Shaping an antibody against ribosome-binding factor A

A tyrosine sits on a loop of Deferribacter ribosome-binding factor A, followed by a run of alternating acidic and hydrophobic residues. This protein is our target, and the binder is an antibody Fv that meets the loop with both chains. Every structure and every effect on binding described here is computed, not measured.

Target: MEKGYRARRVSELIREELSKLIIYEVKDPLVKSVIITAVKVSNDLSLAKIYFRSYDLEMDLNDVLKGLNRSKGFLRENIKKSLRLKKIPSLEFYIDDVVDEGLKIDNIIKKLHDS

Starting design: VH: QVQLQESGPGLVKPSETLSLTCTVSGGSVSSSYQQLGWIRQPPGKGLEWIGSIVFGEVILYNPSLKSRVTISVDTSKNQFSLKMNSMTAADTAVYYCARATARTASKSSKKRTAGIDYWGQGTLVTVSS VL: QSALTQPPSVSGAPGQRVAISCTGSSANIGAGSSVHWYQQLPRTAPKLLIYGNDKRPSGVPDRFSGSQSGTSASLVITGLQPEDEADYFCQSRDSSNFEWVFGTGTKVTVL

Predicted structure:
Amino acid sequence: MEKGYRARRVSELIREELSKLIIYEVKDPLVKSVIITAVKVSNDLSLAKIYFRSYDLEMDLNDVLKGLNRSKGFLRENIKKSLRLKKIPSLEFYIDDVVDEGLKIDNIIKKLHDS
Amino acid sequence: QVQLQESGPGLVKPSETLSLTCTVSGGSVSSSYQQLGWIRQPPGKGLEWIGSIVFGEVILYNPSLKSRVTISVDTSKNQFSLKMNSMTAADTAVYYCARATARTASKSSKKRTAGIDYWGQGTLVTVSS
Amino acid sequence: QSALTQPPSVSGAPGQRVAISCTGSSANIGAGSSVHWYQQLPRTAPKLLIYGNDKRPSGVPDRFSGSQSGTSASLVITGLQPEDEADYFCQSRDSSNFEWVFGTGTKVTVL
């Protein structure tokens, strides 16, 4: 009865492989700092939504997103080879929501400091 | 309010290992909004970064010190620690633990800035026989 | 070996303007890394003075200002006061390995 069991399994495999590729294979400084926080694969295995942060706390995450999108073909091809999947999901990258929560906290602190 | 406090011996013999611990209160060592670090300052000299922890798990080291430095986290005690092997007189310094908090400039840019906004009081470590 | 270069000392009389330069490289300030400034009073820990090139934390007087251009940054103190006598350090980050890079430090003397 586990609808999405296969999707969850593929999600974890992609997360593990992406994390390895970023650590060992990627040279782009914008992408090198990426931490994958979640991967969500659709039930038909056509799409992987990939959520990320940067351990470079001063990085503009929009620039990181551009770097990831430039590396998308390289990343997808290496996942294909490593996981031997017949159907390789398209990759879509999303900034982790934690950044938005940090903005709210910073605004409160800034308001207190400025008054 | 976040506070940082260094603890450890003030005197270390040459060739021995320095071990320091930083206790964090008012915050968590594993928060995703921060970089925790160790910095040292020889008497009358400038500041030297030793290494950092980001998100409580990613550890970065000063390349010139990496061969003899280990930084670790103990989440159960809310502490992070520094070990430095093979101490010499050149390692005599005040050692600080510190925190840089990520702050966003605006919603639209997603750009962050992370000045070191929390410093421990510092602990003098003297390397002497 | 990478450090940001600052003058060793600057001085001024009370009420005067002093400026402290911070010269980096294309690997840090020139790559767009933010510059932060710290004030260190004698026998105390450093204190964040300016962050993100030009922003002041709460409690820092507006006579302190920062700027960045190219591979360099500057801290300006206007209306210099006796309590401003301290060491000042800039700091940025290496864009490729993300290390914290500190300036060499500047002693400000109030005459």

Residues are numbered sequentially along each chain, not by an antibody scheme. Each variant is built from and compared with the best design so far, called the reference.

The first variant combines heavy-chain S32N and R103K. Ser32 grazes target Arg53 and Val98, and Arg103 grazes target Asp106. Predicted binding is about the same, so neither is kept. Asn32 hydrogen-bonds to target Arg53 and rests against Val99 and Leu103, but packing lost elsewhere may cancel the gain.

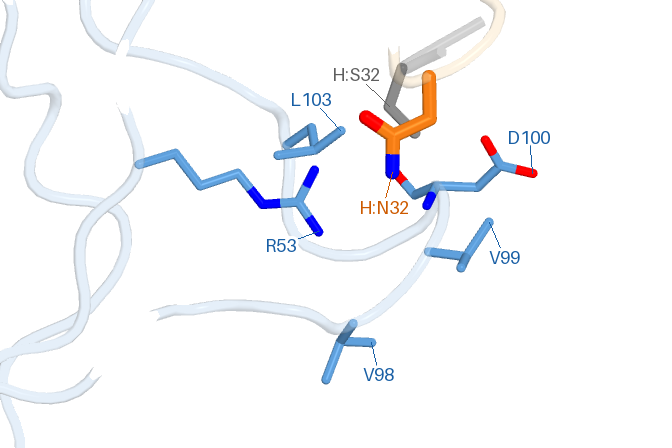
Heavy-chain S32N, with the old side chain in gray, the new in orange, and target residues including Arg53, Val99 and Leu103 in blue. Dashes in these pictures mark polar contacts in a single prediction; the discussion ignores those that don't recur across predictions.

Next come heavy-chain Q35M and light-chain R93V. Gln35 brushes target Leu57, while Arg93 forms salt bridges with target Asp56 and Glu58. The variant is predicted to bind worse and yields no reliable structure. Removing a positive charge beside these acids is a plausible cause, though Met35 may contribute.

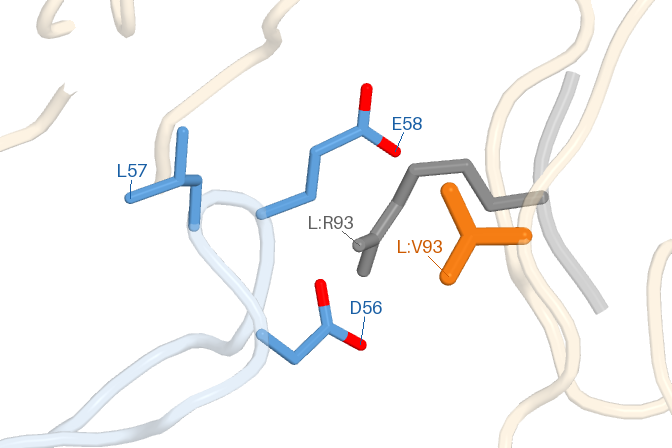
Light-chain R93V with target Asp56, Leu57 and Glu58.

Heavy-chain K111Q and light-chain S34R replace a lysine lying against target Asp60 and a serine just reaching target Glu58. The prediction comes out level. Gln111 keeps the Asp60 contact, suggesting that it needs no charge, and Arg34 leans on Glu58.

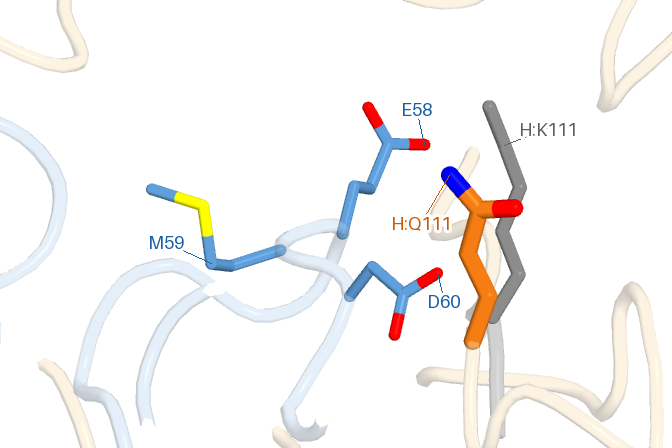
Heavy-chain K111Q beside target Glu58, Met59 and Asp60.

Heavy-chain L60V and light-chain F98I both alter neighbors of target Tyr55, with Phe98 also touching target Ser33 and Asp56. Predicted binding is weaker. The modelled complex is too uncertain to read, but smaller side chains may leave the tyrosine poorly covered.

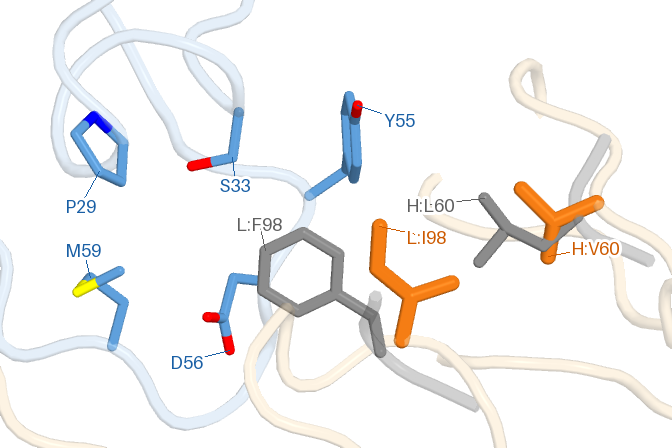
Light-chain F98I and heavy-chain L60V around target Ser33, Tyr55 and Asp56.

In heavy-chain Y33F and T113N, the old tyrosine contacts target Val98 and the threonine skims target Glu58. Predicted binding holds steady. Phe33 meets target Val99 instead, and Asn113 stays at the fringe of Glu58, so similar side chains seem to do similar jobs.

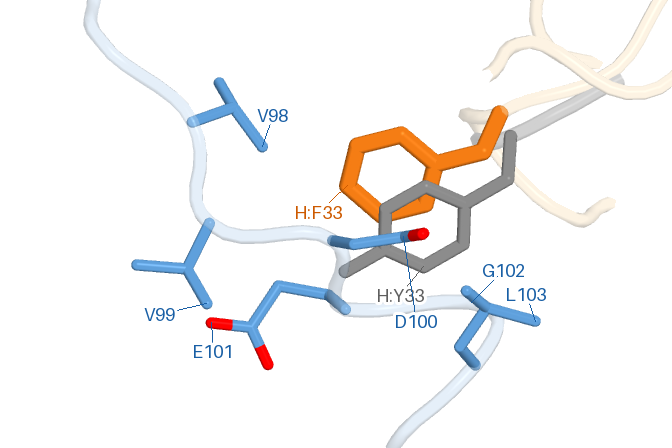
Heavy-chain Y33F along target Val98 through Leu103.

Heavy-chain A105I changes a CDR-H3 residue with no stable target contact. It makes no clear difference to the prediction, and the starting design remains the reference. Ile105 finds no partner either, which probably leaves its extra bulk unused.

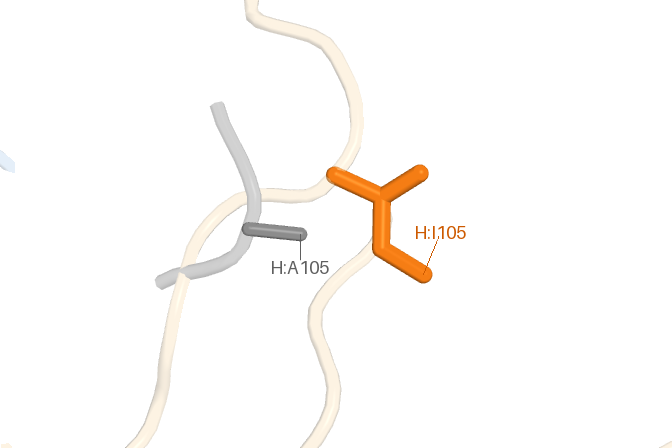
Heavy-chain A105I, with no target residue near enough to draw.

Heavy-chain K110Y is paired with light-chain S34Q. Lys110 touches target Leu61 and Asn62 and forms a salt bridge with Asp100, while Ser34 grazes target Glu58. The pair comes out ahead in the prediction and becomes the reference. Tyr110 lies against target Leu61 and Ile95, and Gln34 against Glu58. Covering hydrophobic residues with a ring may be worth more than the salt bridge, but either substitution could be responsible.

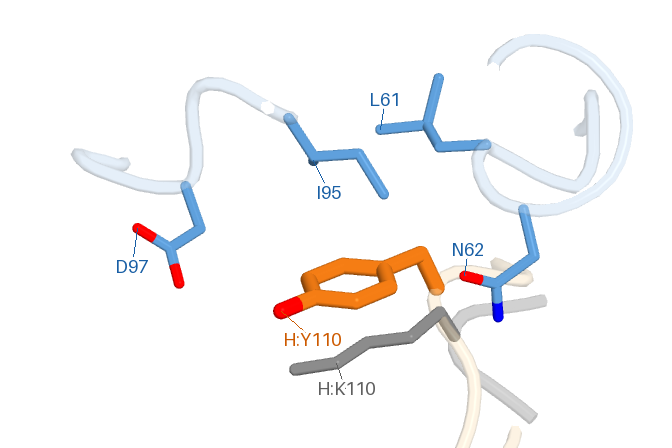
Heavy-chain K110Y among target Leu61, Asn62, Ile95 and Asp97.

Heavy-chain T104S removes a methyl group from a residue that has no lasting target contact in this reference. Predicted binding is essentially unchanged, and the threonine stays. Ser104 also sits clear of the target, which likely explains the tie.

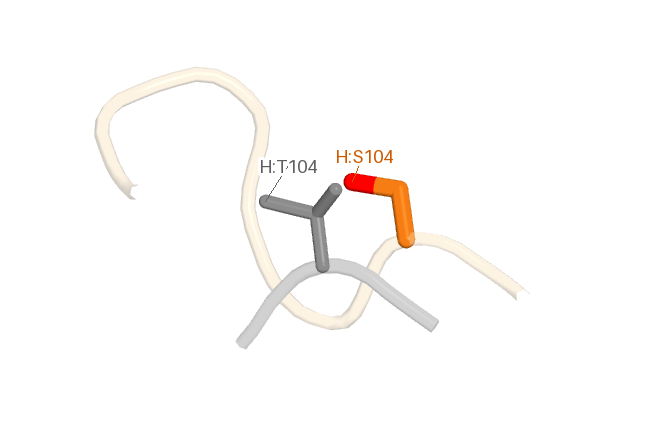
Heavy-chain T104S, with no target residue within drawing range.

Heavy-chain L60V now appears alone, shortening the leucine that rests on target Tyr55. The variant falls behind in the prediction. Val60 makes no steady contact, suggesting that a hydrophobic side chain here also needs enough length to reach the ring.

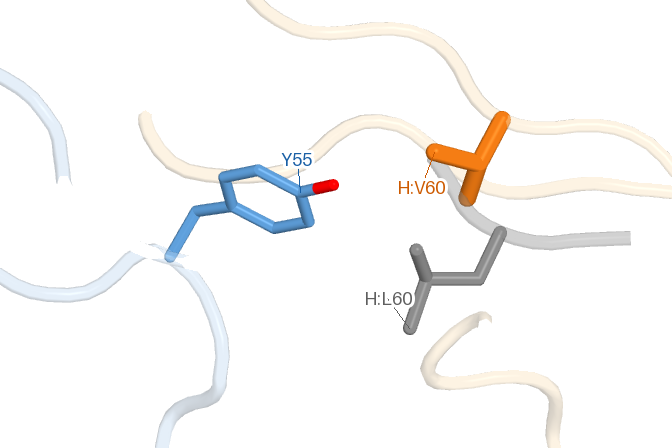
Heavy-chain L60V and target Tyr55.

Heavy-chain Q34W and T113K replace residues in faint contact with target Leu57 and Glu58, respectively. Predicted binding weakens. Trp34 only brushes target Leu57 and Leu103, and Lys113 has no stable partner. The antibody shifts, gaining hydrogen bonds to target Asp100 but losing CDR-H2 contact with Leu57 and a backbone hydrogen bond to Glu58, apparently a poor trade.

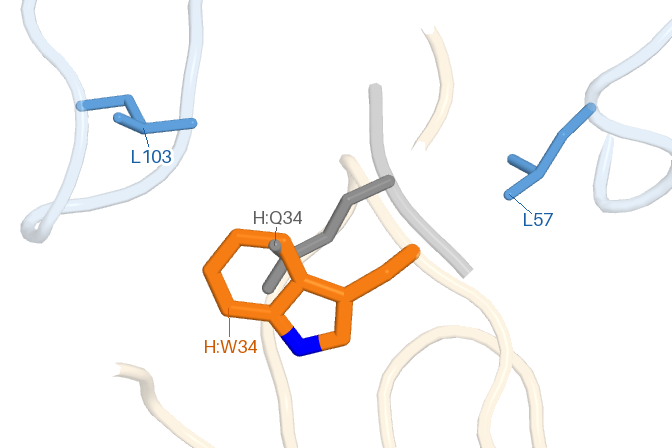
Heavy-chain Q34W near target Leu57 and Leu103.

Heavy-chain V54S puts a small polar residue where valine touches target Tyr55 and Leu57. This variant is predicted to bind better and takes over as the reference. Ser54 still touches Tyr55 and hydrogen-bonds to its backbone, as heavy-chain Gln35 now does too, while the backbone of heavy-chain Ser32 bonds to target Arg53. The gain belongs to this single substitution, probably because it helps satisfy the loop's polar backbone groups.

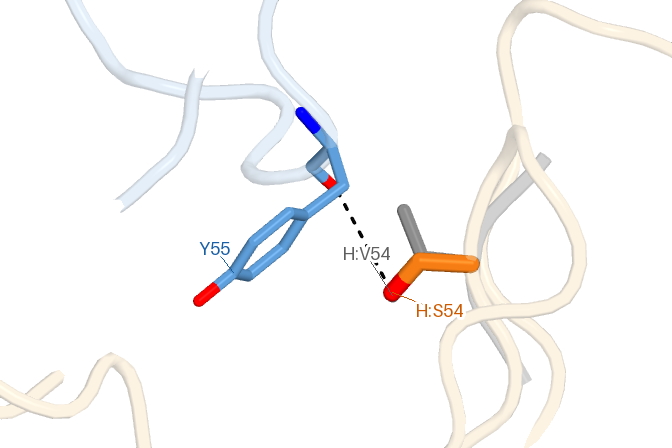
Heavy-chain V54S next to target Tyr55.

Heavy-chain Y110K restores the earlier lysine, alongside light-chain F98P. Tyr110 contacts target Leu61 and Ile95, and Phe98 spans target Ser33, Tyr55, Asp56 and Met59. The result is weaker predicted binding. Lys110 keeps those neighbors and forms a salt bridge with target Asp97, but Pro98 loses touch, the antibody moves, and light-chain Arg93 loses its salt bridge to Asp56. Removing either aromatic ring could contribute.

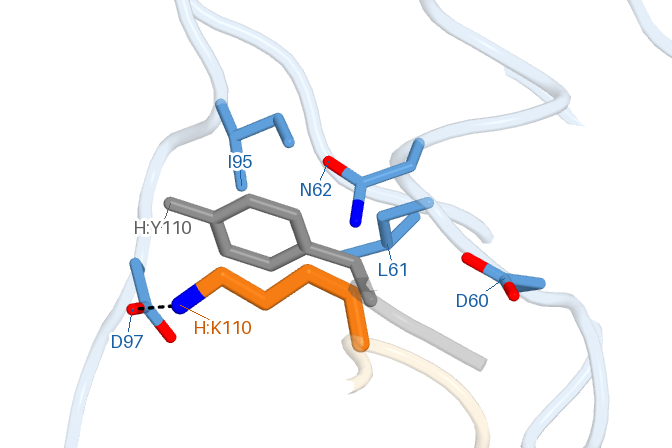
Heavy-chain Y110K with target Leu61, Asn62, Ile95 and Asp97.

Heavy-chain Y33F returns with heavy-chain Q35W. Tyr33 now lies against target Arg53 and Val99, while Gln35 bonds to the target's Tyr55 backbone and touches Leu57. This pair comes out behind in the prediction. Trp35 keeps the hydrogen bond and spreads across target Asp56 to Glu58, and Phe33 meets target Asp100. However, the antibody shifts and loses other contacts with Arg53, Leu57 and Glu58, perhaps to make room for tryptophan, although the two effects cannot be separated.

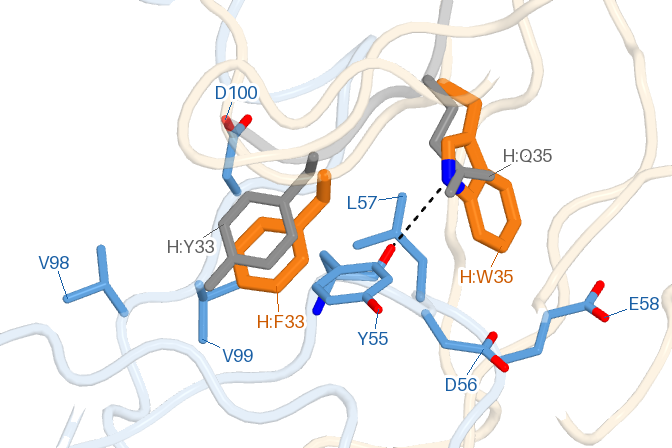
Heavy-chain Y33F and Q35W with target Tyr55 through Glu58 and Val98 through Asp100.

Heavy-chain F55T comes with light-chain S95D. Phe55 sits against target Ile35, Thr37 and Arg53, and Ser95 just reaches target Pro29. Predicted binding is far weaker. In the shifted complex, Thr55 retains only Ile35 and Asp95 has no steady partner. Losing the ring's broad surface may be costly, and so may adding negative charge against an acidic site.

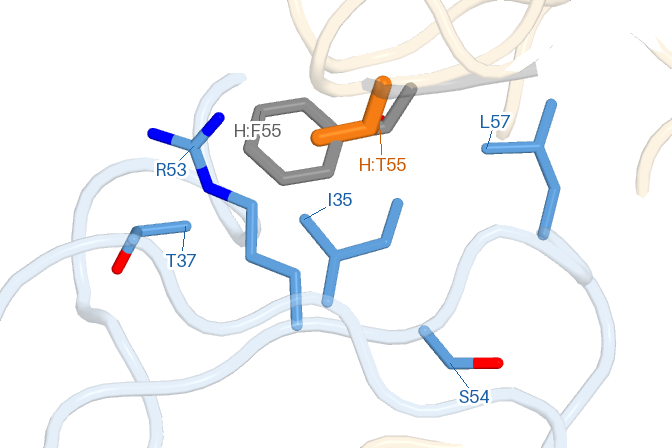
Heavy-chain F55T facing target Ile35, Thr37 and Arg53.

Light-chain S96N and F98Y both fall in CDR-L3. Ser96 touches target Pro29 and bonds through its backbone to target Lys32, while Phe98 covers target Ser33, Tyr55, Asp56 and Met59. The variant is predicted to bind worse. Tyr98 adds hydrogen bonds to the backbone of Pro29 and Ser33 but gives up Met59, and Asn96 merely brushes Pro29. The new bonds apparently do not repay the lost fit.

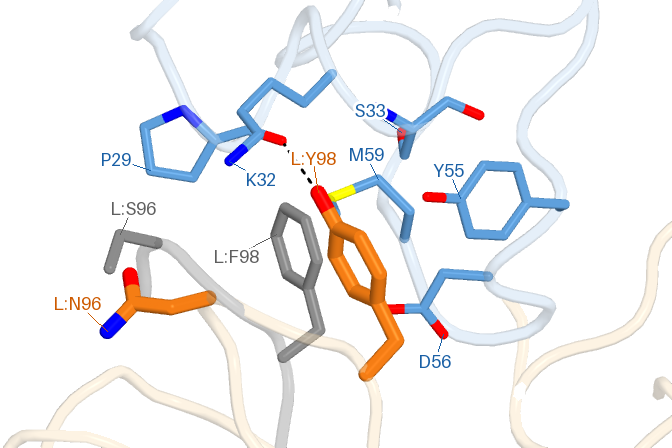
Light-chain F98Y and S96N with target Pro29, Lys32, Ser33, Tyr55 and Met59.

Heavy-chain R112Y is combined with light-chain H36K. Arg112 lightly touches target Leu57, Glu58 and Leu61, and His36 hydrogen-bonds to Glu58. Predicted binding is stronger, and both are kept. Tyr112 settles against target Leu61 and Leu103, and Lys36 forms a salt bridge with Glu58. The antibody repositions, gaining contacts with target Asp100 and Lys104 while losing some hydrogen bonds, including that of heavy-chain Ser54 to Tyr55. Both new side chains seem to suit their neighbors, and neither can be credited alone.

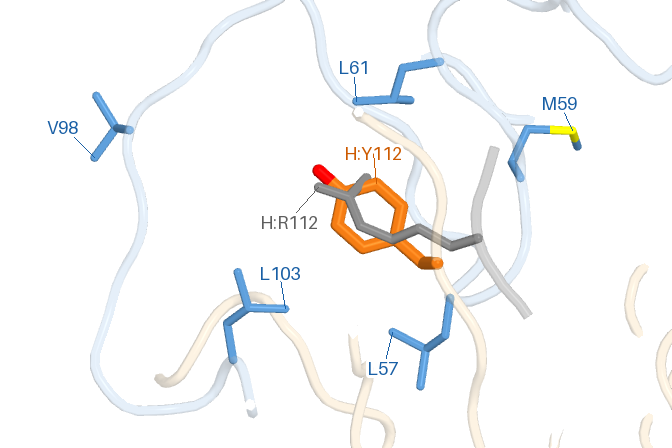
Heavy-chain R112Y among target Leu57, Leu61 and Leu103.

That variant is the best overall and is predicted to bind far better than the start, with a confidently modelled interface. It carries heavy-chain V54S, K110Y and R112Y and light-chain S34Q and H36K.

Final design: VH: QVQLQESGPGLVKPSETLSLTCTVSGGSVSSSYQQLGWIRQPPGKGLEWIGSISFGEVILYNPSLKSRVTISVDTSKNQFSLKMNSMTAADTAVYYCARATARTASKSSYKYTAGIDYWGQGTLVTVSS VL: QSALTQPPSVSGAPGQRVAISCTGSSANIGAGSQVKWYQQLPRTAPKLLIYGNDKRPSGVPDRFSGSQSGTSASLVITGLQPEDEADYFCQSRDSSNFEWVFGTGTKVTVL

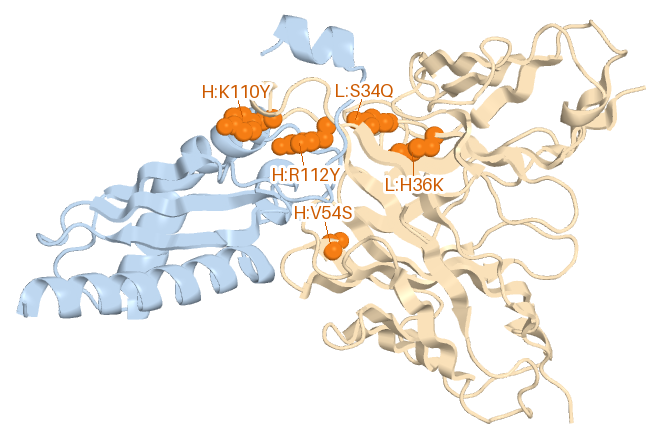
The final complex, with the target in pale blue, the binder in pale orange, and side chains that differ from the start as orange spheres.

The predictions favor aromatic rings over this target's hydrophobic patches: heavy-chain Phe55 at target Ile35, heavy-chain Tyr110 and Tyr112 around target Leu61, and light-chain Phe98 at target Tyr55 and Met59. Beside the Tyr55 backbone they favor modest polar side chains, as in heavy-chain Ser54 and Gln35. Target Asp56 and Glu58 are matched by positive charges, light-chain Arg93 and Lys36, with light-chain Gln34 alongside. In the final model, heavy-chain Tyr33 and the CDR-H3 backbone also hold the target stretch from Val98 to Asp106.

The predictions argue against shortening heavy-chain Leu60 and, less directly because these substitutions come in pairs, against replacing heavy-chain Phe55 or light-chain Arg93 or Phe98, or placing tryptophan at heavy-chain positions 34 and 35. Changing residues out of the target's reach brings no predicted gain, and any new contact has to be weighed against those it displaces.